Student: The target is a chromo domain-containing protein from Fusarium, possibly just one domain of it.

Its sequence is: MAANNQNNQQFEIDCFVCHRVNRRERTVEILVKWADHSEPTWEPEAVLQETADRTLYDYWSDRGGRGRATRLREYHVFRILAKGWNRGQWRFHCQWVGYSTSGDDTTWEPESKVKRIAPAAVAEWDASQAATNRASANQNAPAVNP

The starting minibinder is: MSSSSSRLRSYLIRFRLEDADGNEREESLRVVASEEKLAIIVYAEVERRPDFLVLGVEIEELD

Folding the sequences together gives this model.
Amino acid sequence: MAANNQNNQQFEIDCFVCHRVNRRERTVEILVKWADHSEPTWEPEAVLQETADRTLYDYWSDRGGRGRATRLREYHVFRILAKGWNRGQWRFHCQWVGYSTSGDDTTWEPESKVKRIAPAAVAEWDASQAATNRASANQNAPAVNP
Amino acid sequence: MSSSSSRLRSYLIRFRLEDADGNEREESLRVVASEEKLAIIVYAEVERRPDFLVLGVEIEELD
């Protein structure tokens, strides 16, 4: 990506104008109006969730919820919040693209399922756990596999 | 330059709209444009409808 960063300006969001849905990929892009009046662009929802999550959740709320607005029934994992023993097996606590971290919006999914559907999120989780384990190297580590 | 997105293609753009009374309607537009111009076209069409809330946009490339 060739950047027009000669003046080191940050791109600020004015508003989210509308969205479009890729039905095959089950992904969403949002048409962003930029504060500096540059041409509007389609931006991936997941990217906007990283940098402007409150704006994203308000956008969906104004439209009666993401389900109504997109008519999507299958979701992508945004990030893994935790790993634990839950209902008889190891599970990941998942935040979903387009949804907040609240208990009503998150779910506990089987580890094997998440490894299949969201290998990148698992890789990020593993990397964060390896860093945590190095920071606590002199501790008696739990015997449980993280 | 993104050369693959500069080729002219036919699109059907469907807008789901909500009026001030909460009633939904659909409007559609056929355009011949490059893919990179869809953002500007959609933005302009939304700006032409200040009394509606745009509930969603569907873009279909036509054969």

Where do they meet?

Tutor: The site includes the target's strand from Val17 to Val21, a largely hydrophobic patch around Leu31, Pro40 and Trp42, and a basic region with Arg23, Arg63, Arg68 and Arg71. The binder's third strand pairs with that strand, and its helix covers the patch. All structures and outcomes here are computed predictions, not measurements.

Student: What does the first step, p.Ala39Leu/p.Glu58Leu, do to the binder?

Tutor: It ranks far worse, so the starting design remains the current lead. In the helix, Ala39 rests against target Trp42, while Glu58 in the third strand forms a salt bridge with target Arg23. The variant has no reliable predicted pose. Crowding and the loss of a charge pair are both plausible causes.

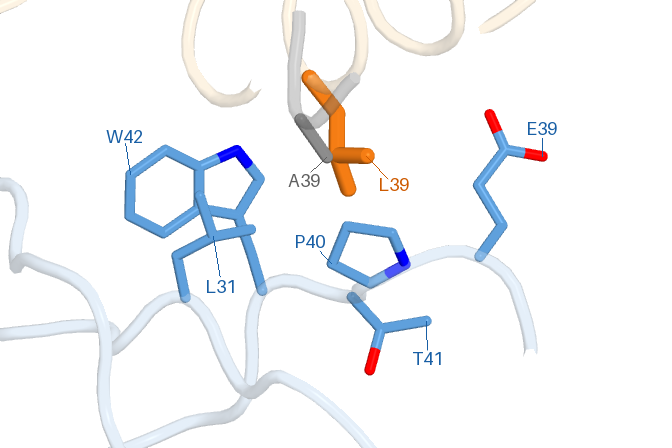
The change p.Ala39Leu near target Leu31, Pro40 and Trp42, with the old side chain gray, the new one orange and target residues blue. Only one of the repeated predictions is pictured each time, with dashes for its possible hydrogen bonds; only those that persist from model to model count as bonds in the text.

Student: What about p.Leu38Val/p.Val54Leu?

Tutor: That also ranks far worse. Helix residue Leu38 only grazes target Arg20 and Trp42, while Val54 in the third strand lies against target Cys18 and hydrogen-bonds through its backbone to Arg63. Both swaps are conservative, yet the binder cannot be placed with confidence, and the contacts do not say why.

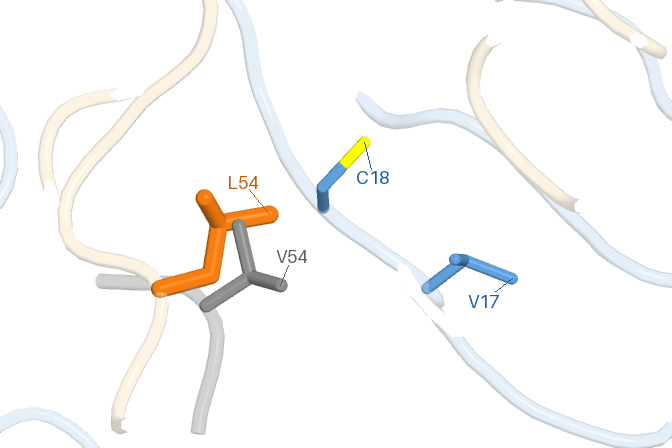
The change p.Val54Leu beside target Val17 and Cys18.

Student: And p.Val42Gln, in the helix?

Tutor: On its own, it ranks far worse. Val42 nestles against target Leu31 and Trp42, and with glutamine no dependable complex emerges. A longer, polar side chain probably fits poorly on that greasy surface.

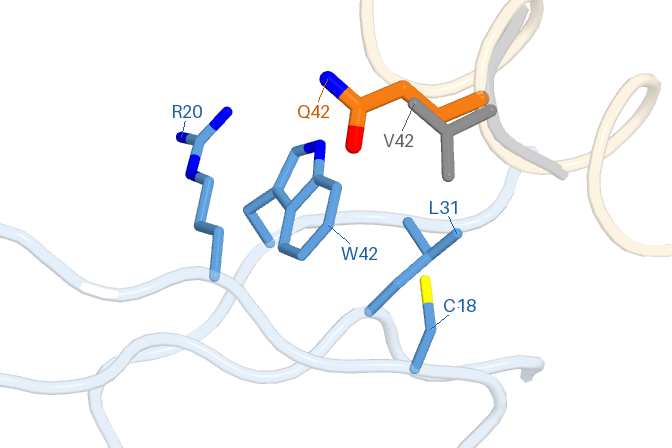
The change p.Val42Gln among target Cys18, Arg20, Leu31 and Trp42.

Student: How does p.Ser10Arg fare?

Tutor: It ranks about the same and is not kept. Neither side chain at this first-strand position makes lasting contact with the target.

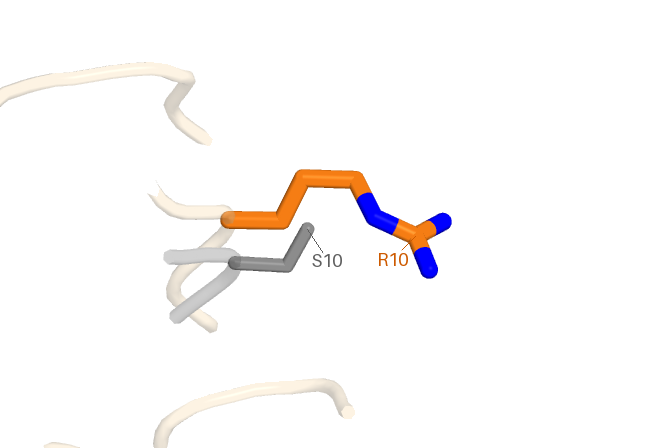
The change p.Ser10Arg, with no target residue close enough to draw.

Student: What happens with p.Ala39Ile/p.Gly56Ser?

Tutor: The design ranks far worse. Originally Ala39 touches target Trp42 and Gly56, in the third strand, brushes target His19; afterwards the pose is uncertain. Position 39 may have little spare room, but it has not been changed alone.

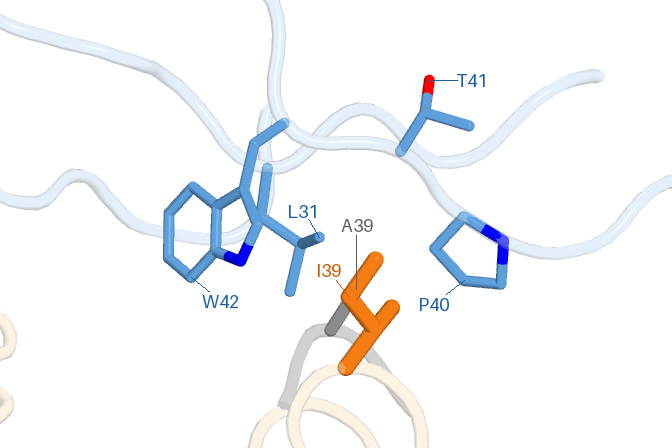
The change p.Ala39Ile near target Leu31, Pro40 and Trp42.

Student: And p.Val54Trp/p.Gly56Asn?

Tutor: It ranks level with the current lead, which stays. Trp54 preserves valine's contacts with target Cys18 and Arg63, and Asn56 skims target His19, Val21, Arg23 and Ala69. Binder Val57 adds packing against target Arg20 and a backbone hydrogen bond with Val21, while binder Glu24 pairs with target Arg71. These extra contacts bring no clear predicted benefit.

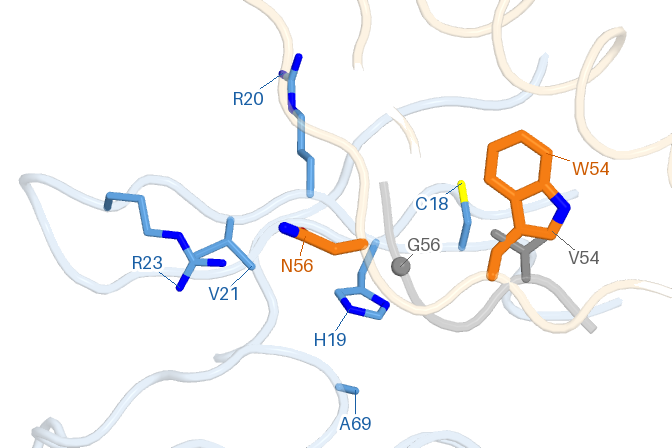
The changes p.Val54Trp/p.Gly56Asn with target Cys18, His19, Val21 and Arg23.

Student: What does p.Tyr43Trp do?

Tutor: The rank is essentially unchanged, and tyrosine stays. Either ring reaches from the helix to target Val17, Lys33 and Pro40, which suggests that a broad aromatic face suits this spot.

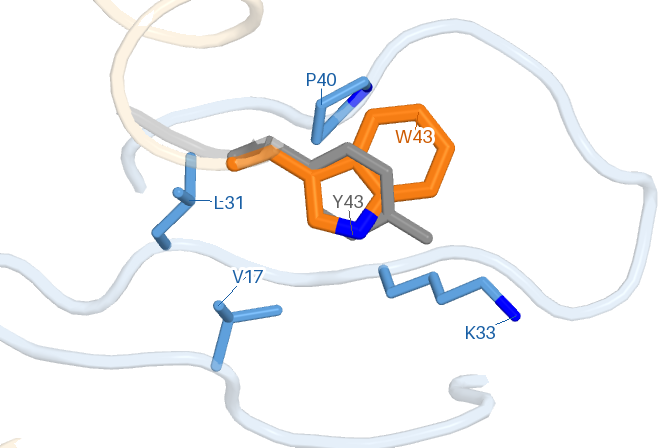
The change p.Tyr43Trp with target Val17, Leu31, Lys33 and Pro40.

Student: How about p.Arg16Thr/p.Glu18Val/p.Leu55Ala/p.Glu58Leu?

Tutor: This step ranks worse. In the first strand, Arg16 hydrogen-bonds to the backbone of target Arg68 and Ala69, and Glu18 grazes Arg68; their replacements make no persistent contact. Leu58 loses the salt bridge to target Arg23. In the same strand, Ala55 makes a backbone hydrogen bond to target His19 but lacks leucine's packing against Arg63 and Arg68. Any of these losses could contribute.

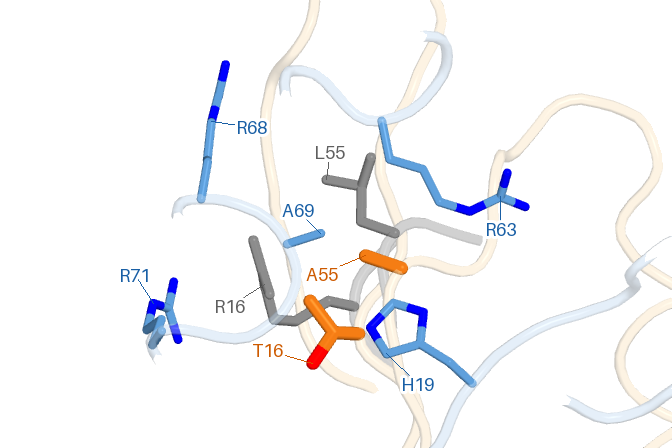
The changes p.Leu55Ala/p.Arg16Thr near target His19, Arg63, Arg68 and Ala69.

Student: And p.Ala39Asp/p.Leu55Pro?

Tutor: It ranks far worse, with no trustworthy pose. Aspartate puts a charge where alanine meets target Trp42. Proline replaces the leucine lying against target Arg63 and Arg68, and could distort the strand. Either might be responsible.

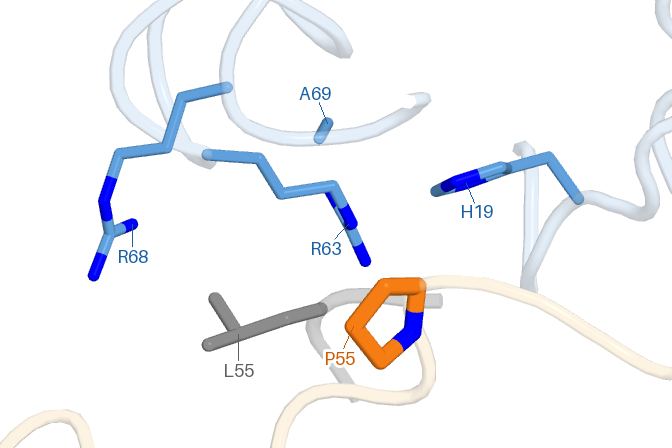
The change p.Leu55Pro near target His19, Arg63 and Arg68.

Student: What comes of p.Val57Tyr, in the third strand?

Tutor: Tyrosine ranks far worse. Val57 sits against target Cys18 and pairs backbone to backbone with His19, whereas the variant finds no convincing placement. The bulky ring may keep the strands from lying together.

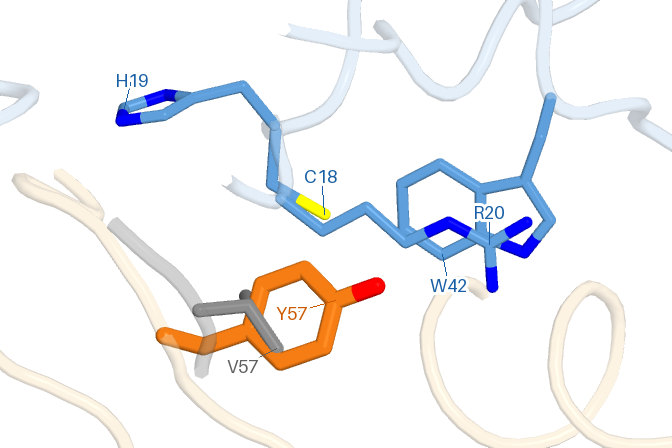
The change p.Val57Tyr with target Cys18, His19, Arg20 and Trp42.

Student: And p.Gly56Glu, next to it?

Tutor: That ranks better and becomes the current lead. Where glycine hardly reaches target His19, glutamate lies against it and forms salt bridges with target Arg23 and Arg71. This change comes alone, so it earns the credit, probably by placing a negative charge between the arginines.

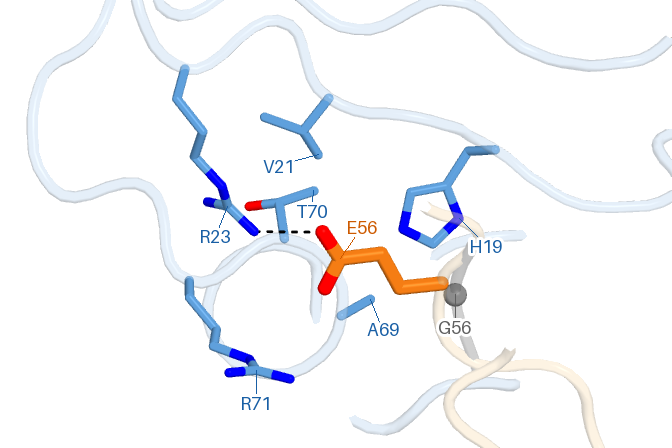
The change p.Gly56Glu with target His19, Arg23 and Arg71.

Student: What about p.Arg16Tyr/p.Glu18Trp/p.Val46Leu/p.Leu55Asp?

Tutor: Against the new lead, it ranks worse. Tyr16 loses the hydrogen bonds to the target's backbone. Trp18 leans on target Arg68, replacing the salt bridge Glu18 makes in the current lead. Asp55 pairs with that arginine but gives up target His19 and Arg63, and helix position 46 shifts from target Val17 to Cys18. The individual effects cannot be separated.

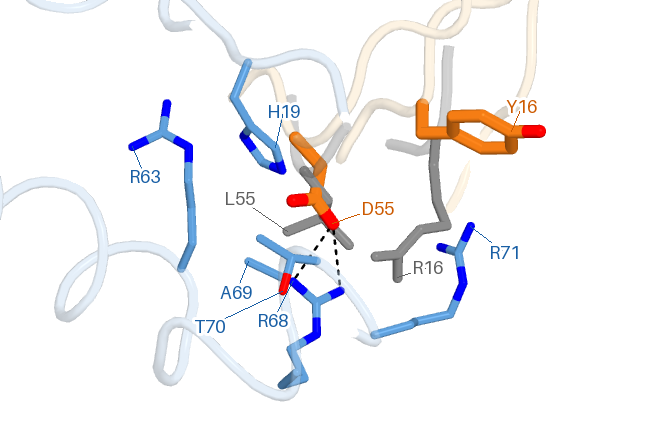
The changes p.Leu55Asp/p.Arg16Tyr near target His19, Arg63, Arg68 and Arg71.

Student: How does p.Glu27Gln/p.Ile40Val do?

Tutor: It ranks better, and both changes carry forward. In the helix, Ile40 only brushes target Pro40 by now, while Val40 settles against target Glu39 and Pro40. Position 27, in the second strand, has no stable contact either way. The smaller valine may fit more snugly, though removing the charge at 27 could also matter.

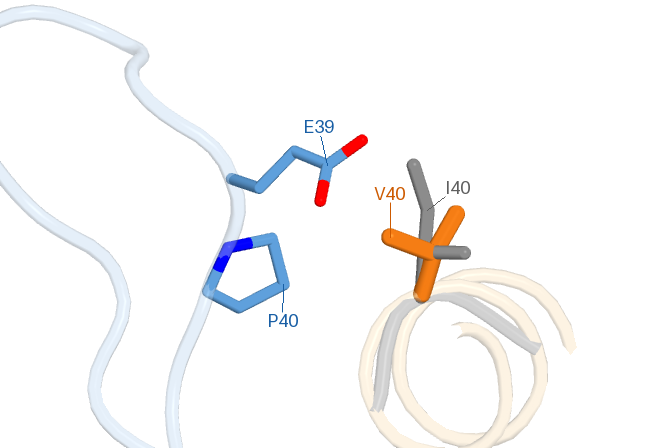
The change p.Ile40Val beside target Glu39 and Pro40.

Student: And p.Val40Ile/p.Glu56Gly?

Tutor: Restoring those residues ranks worse. Ile40 keeps target Pro40 but loses Glu39. Gly56 gives up the packing against target His19 and Val21 and the bridges to Arg23 and Arg71. Target Arg71 also exchanges binder Glu58 for Glu24. The result agrees with the earlier predicted gain from Glu56.

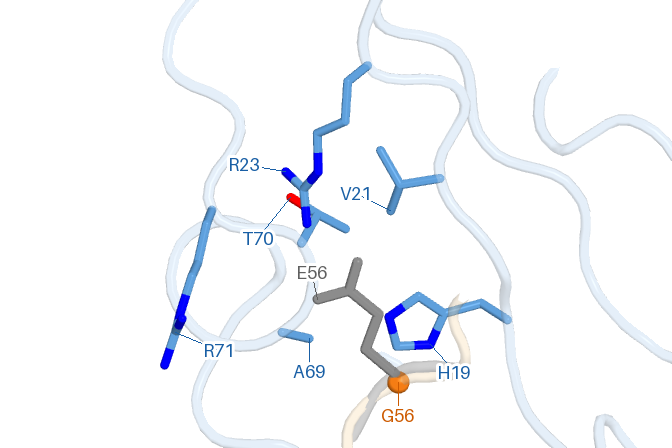
The change p.Glu56Gly with target His19, Val21, Arg23 and Arg71.

Student: What does p.Ser34Pro do, in a loop?

Tutor: It ranks about even, so the current lead stands. Neither serine nor proline steadily engages the target.

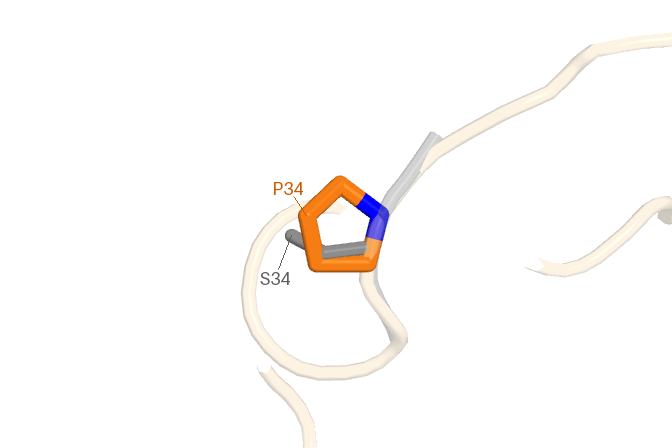
The change p.Ser34Pro, with no target residue near enough to show.

Student: And p.Val40Tyr/p.Val42Trp/p.Tyr43Trp/p.Leu55Glu?

Tutor: Together they rank far worse, leaving the pose unresolved. Large rings replace the valines facing target Glu39, Pro40, Leu31 and Trp42, and glutamate replaces the leucine against target Arg63 and Arg68. Since p.Tyr43Trp is tolerated alone, crowding at binder positions 40 and 42 seems plausible, but Glu55 may contribute.

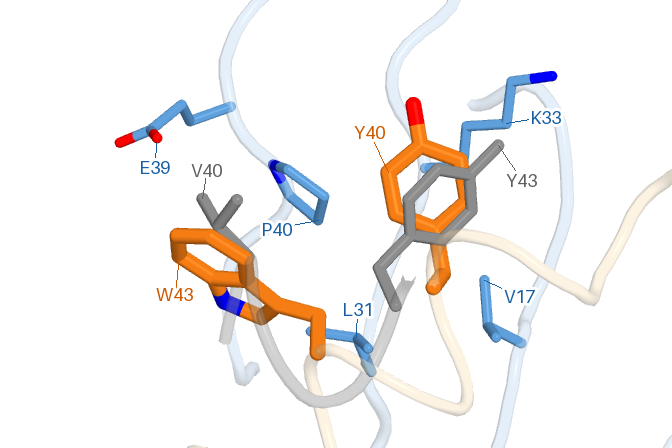
The changes p.Tyr43Trp/p.Val40Tyr near target Val17, Lys33, Glu39 and Pro40.

Student: What about p.Met1Asn/p.Ser5Lys/p.Asn23Arg/p.Ser34Pro?

Tutor: This combination ranks better and takes over as the current lead. Binder position 23 is in the second strand and the others are in loops. None holds a contact with the target before or after, so the contacts do not explain the gain.

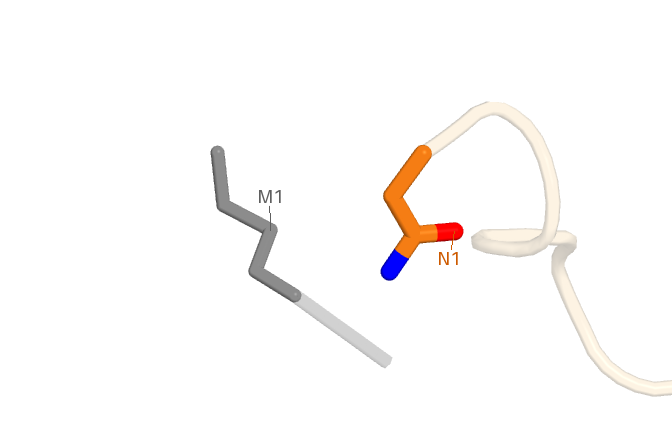
The change p.Met1Asn, with the old binder laid onto the new pose and no target residue close enough to draw.

Student: And p.Glu18Gln/p.Val40Gly/p.Tyr43Ala/p.Leu55Pro?

Tutor: It ranks far worse. Gln18 loses the salt bridge to target Arg68, Gly40 trades its packing for a backbone hydrogen bond to target Glu39, and Ala43 reaches only target Pro40. Pro55 keeps the backbone bond to target His19 but leaves Arg63 and Arg68. Binder Glu47 gains a bridge to target Lys33, while binder Lys37 and Glu58 lose theirs. The combined loss of packing and charge pairing is the likely cause.

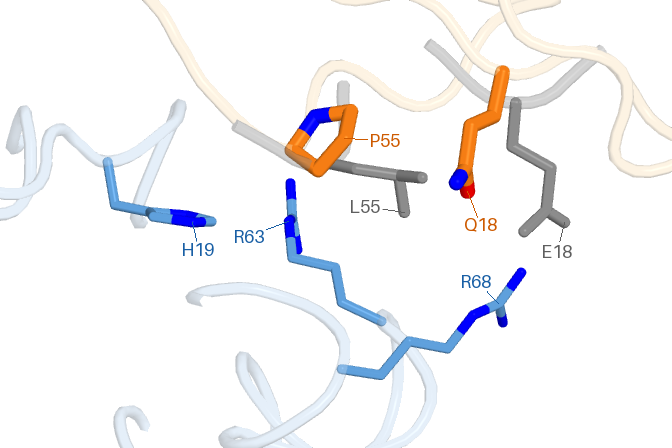
The changes p.Leu55Pro/p.Glu18Gln with target His19, Arg63 and Arg68.

Student: Which design is best overall?

Tutor: The one carrying p.Met1Asn/p.Ser5Lys/p.Asn23Arg/p.Glu27Gln/p.Ser34Pro/p.Ile40Val/p.Gly56Glu. It ranks far better than the start, and its interface is predicted with confidence.

Its sequence is: NSSSKSRLRSYLIRFRLEDADGREREQSLRVVAPEEKLAVIVYAEVERRPDFLVLEVEIEELD

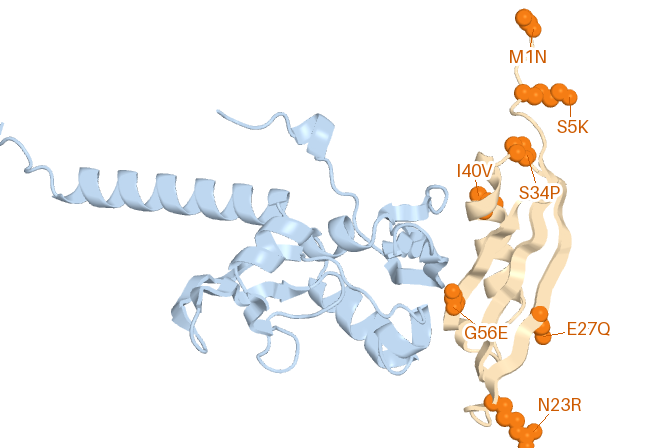
The whole final complex, with the target pale blue, the binder pale orange and side chains that differ from the start as orange spheres.

Student: So what does this target want from a binder?

Tutor: The predictions favor a strand paired with target His19, with compact Val57 against target Cys18 and Leu55 against target Arg63 and Arg68. They favor acidic side chains facing the arginines: binder Glu56 and Glu58 toward target Arg23 and Arg71, and binder Glu18 and Glu24 toward target Arg68. Of these, only Glu56 has its benefit isolated. Binder Arg16 adds hydrogen bonds to the target's backbone.

On the helix, they favor modest hydrophobic side chains, with Val40 at target Pro40, Val42 at target Leu31 and Trp42, and Val46 at target Val17, plus an aromatic ring at binder position 43. They argue against polar glutamine at binder position 42 and bulky tyrosine at 57. Less certainly, because those changes come in groups, they also discourage enlarging Ala39, putting proline at 55, or overfilling or stripping the helix face.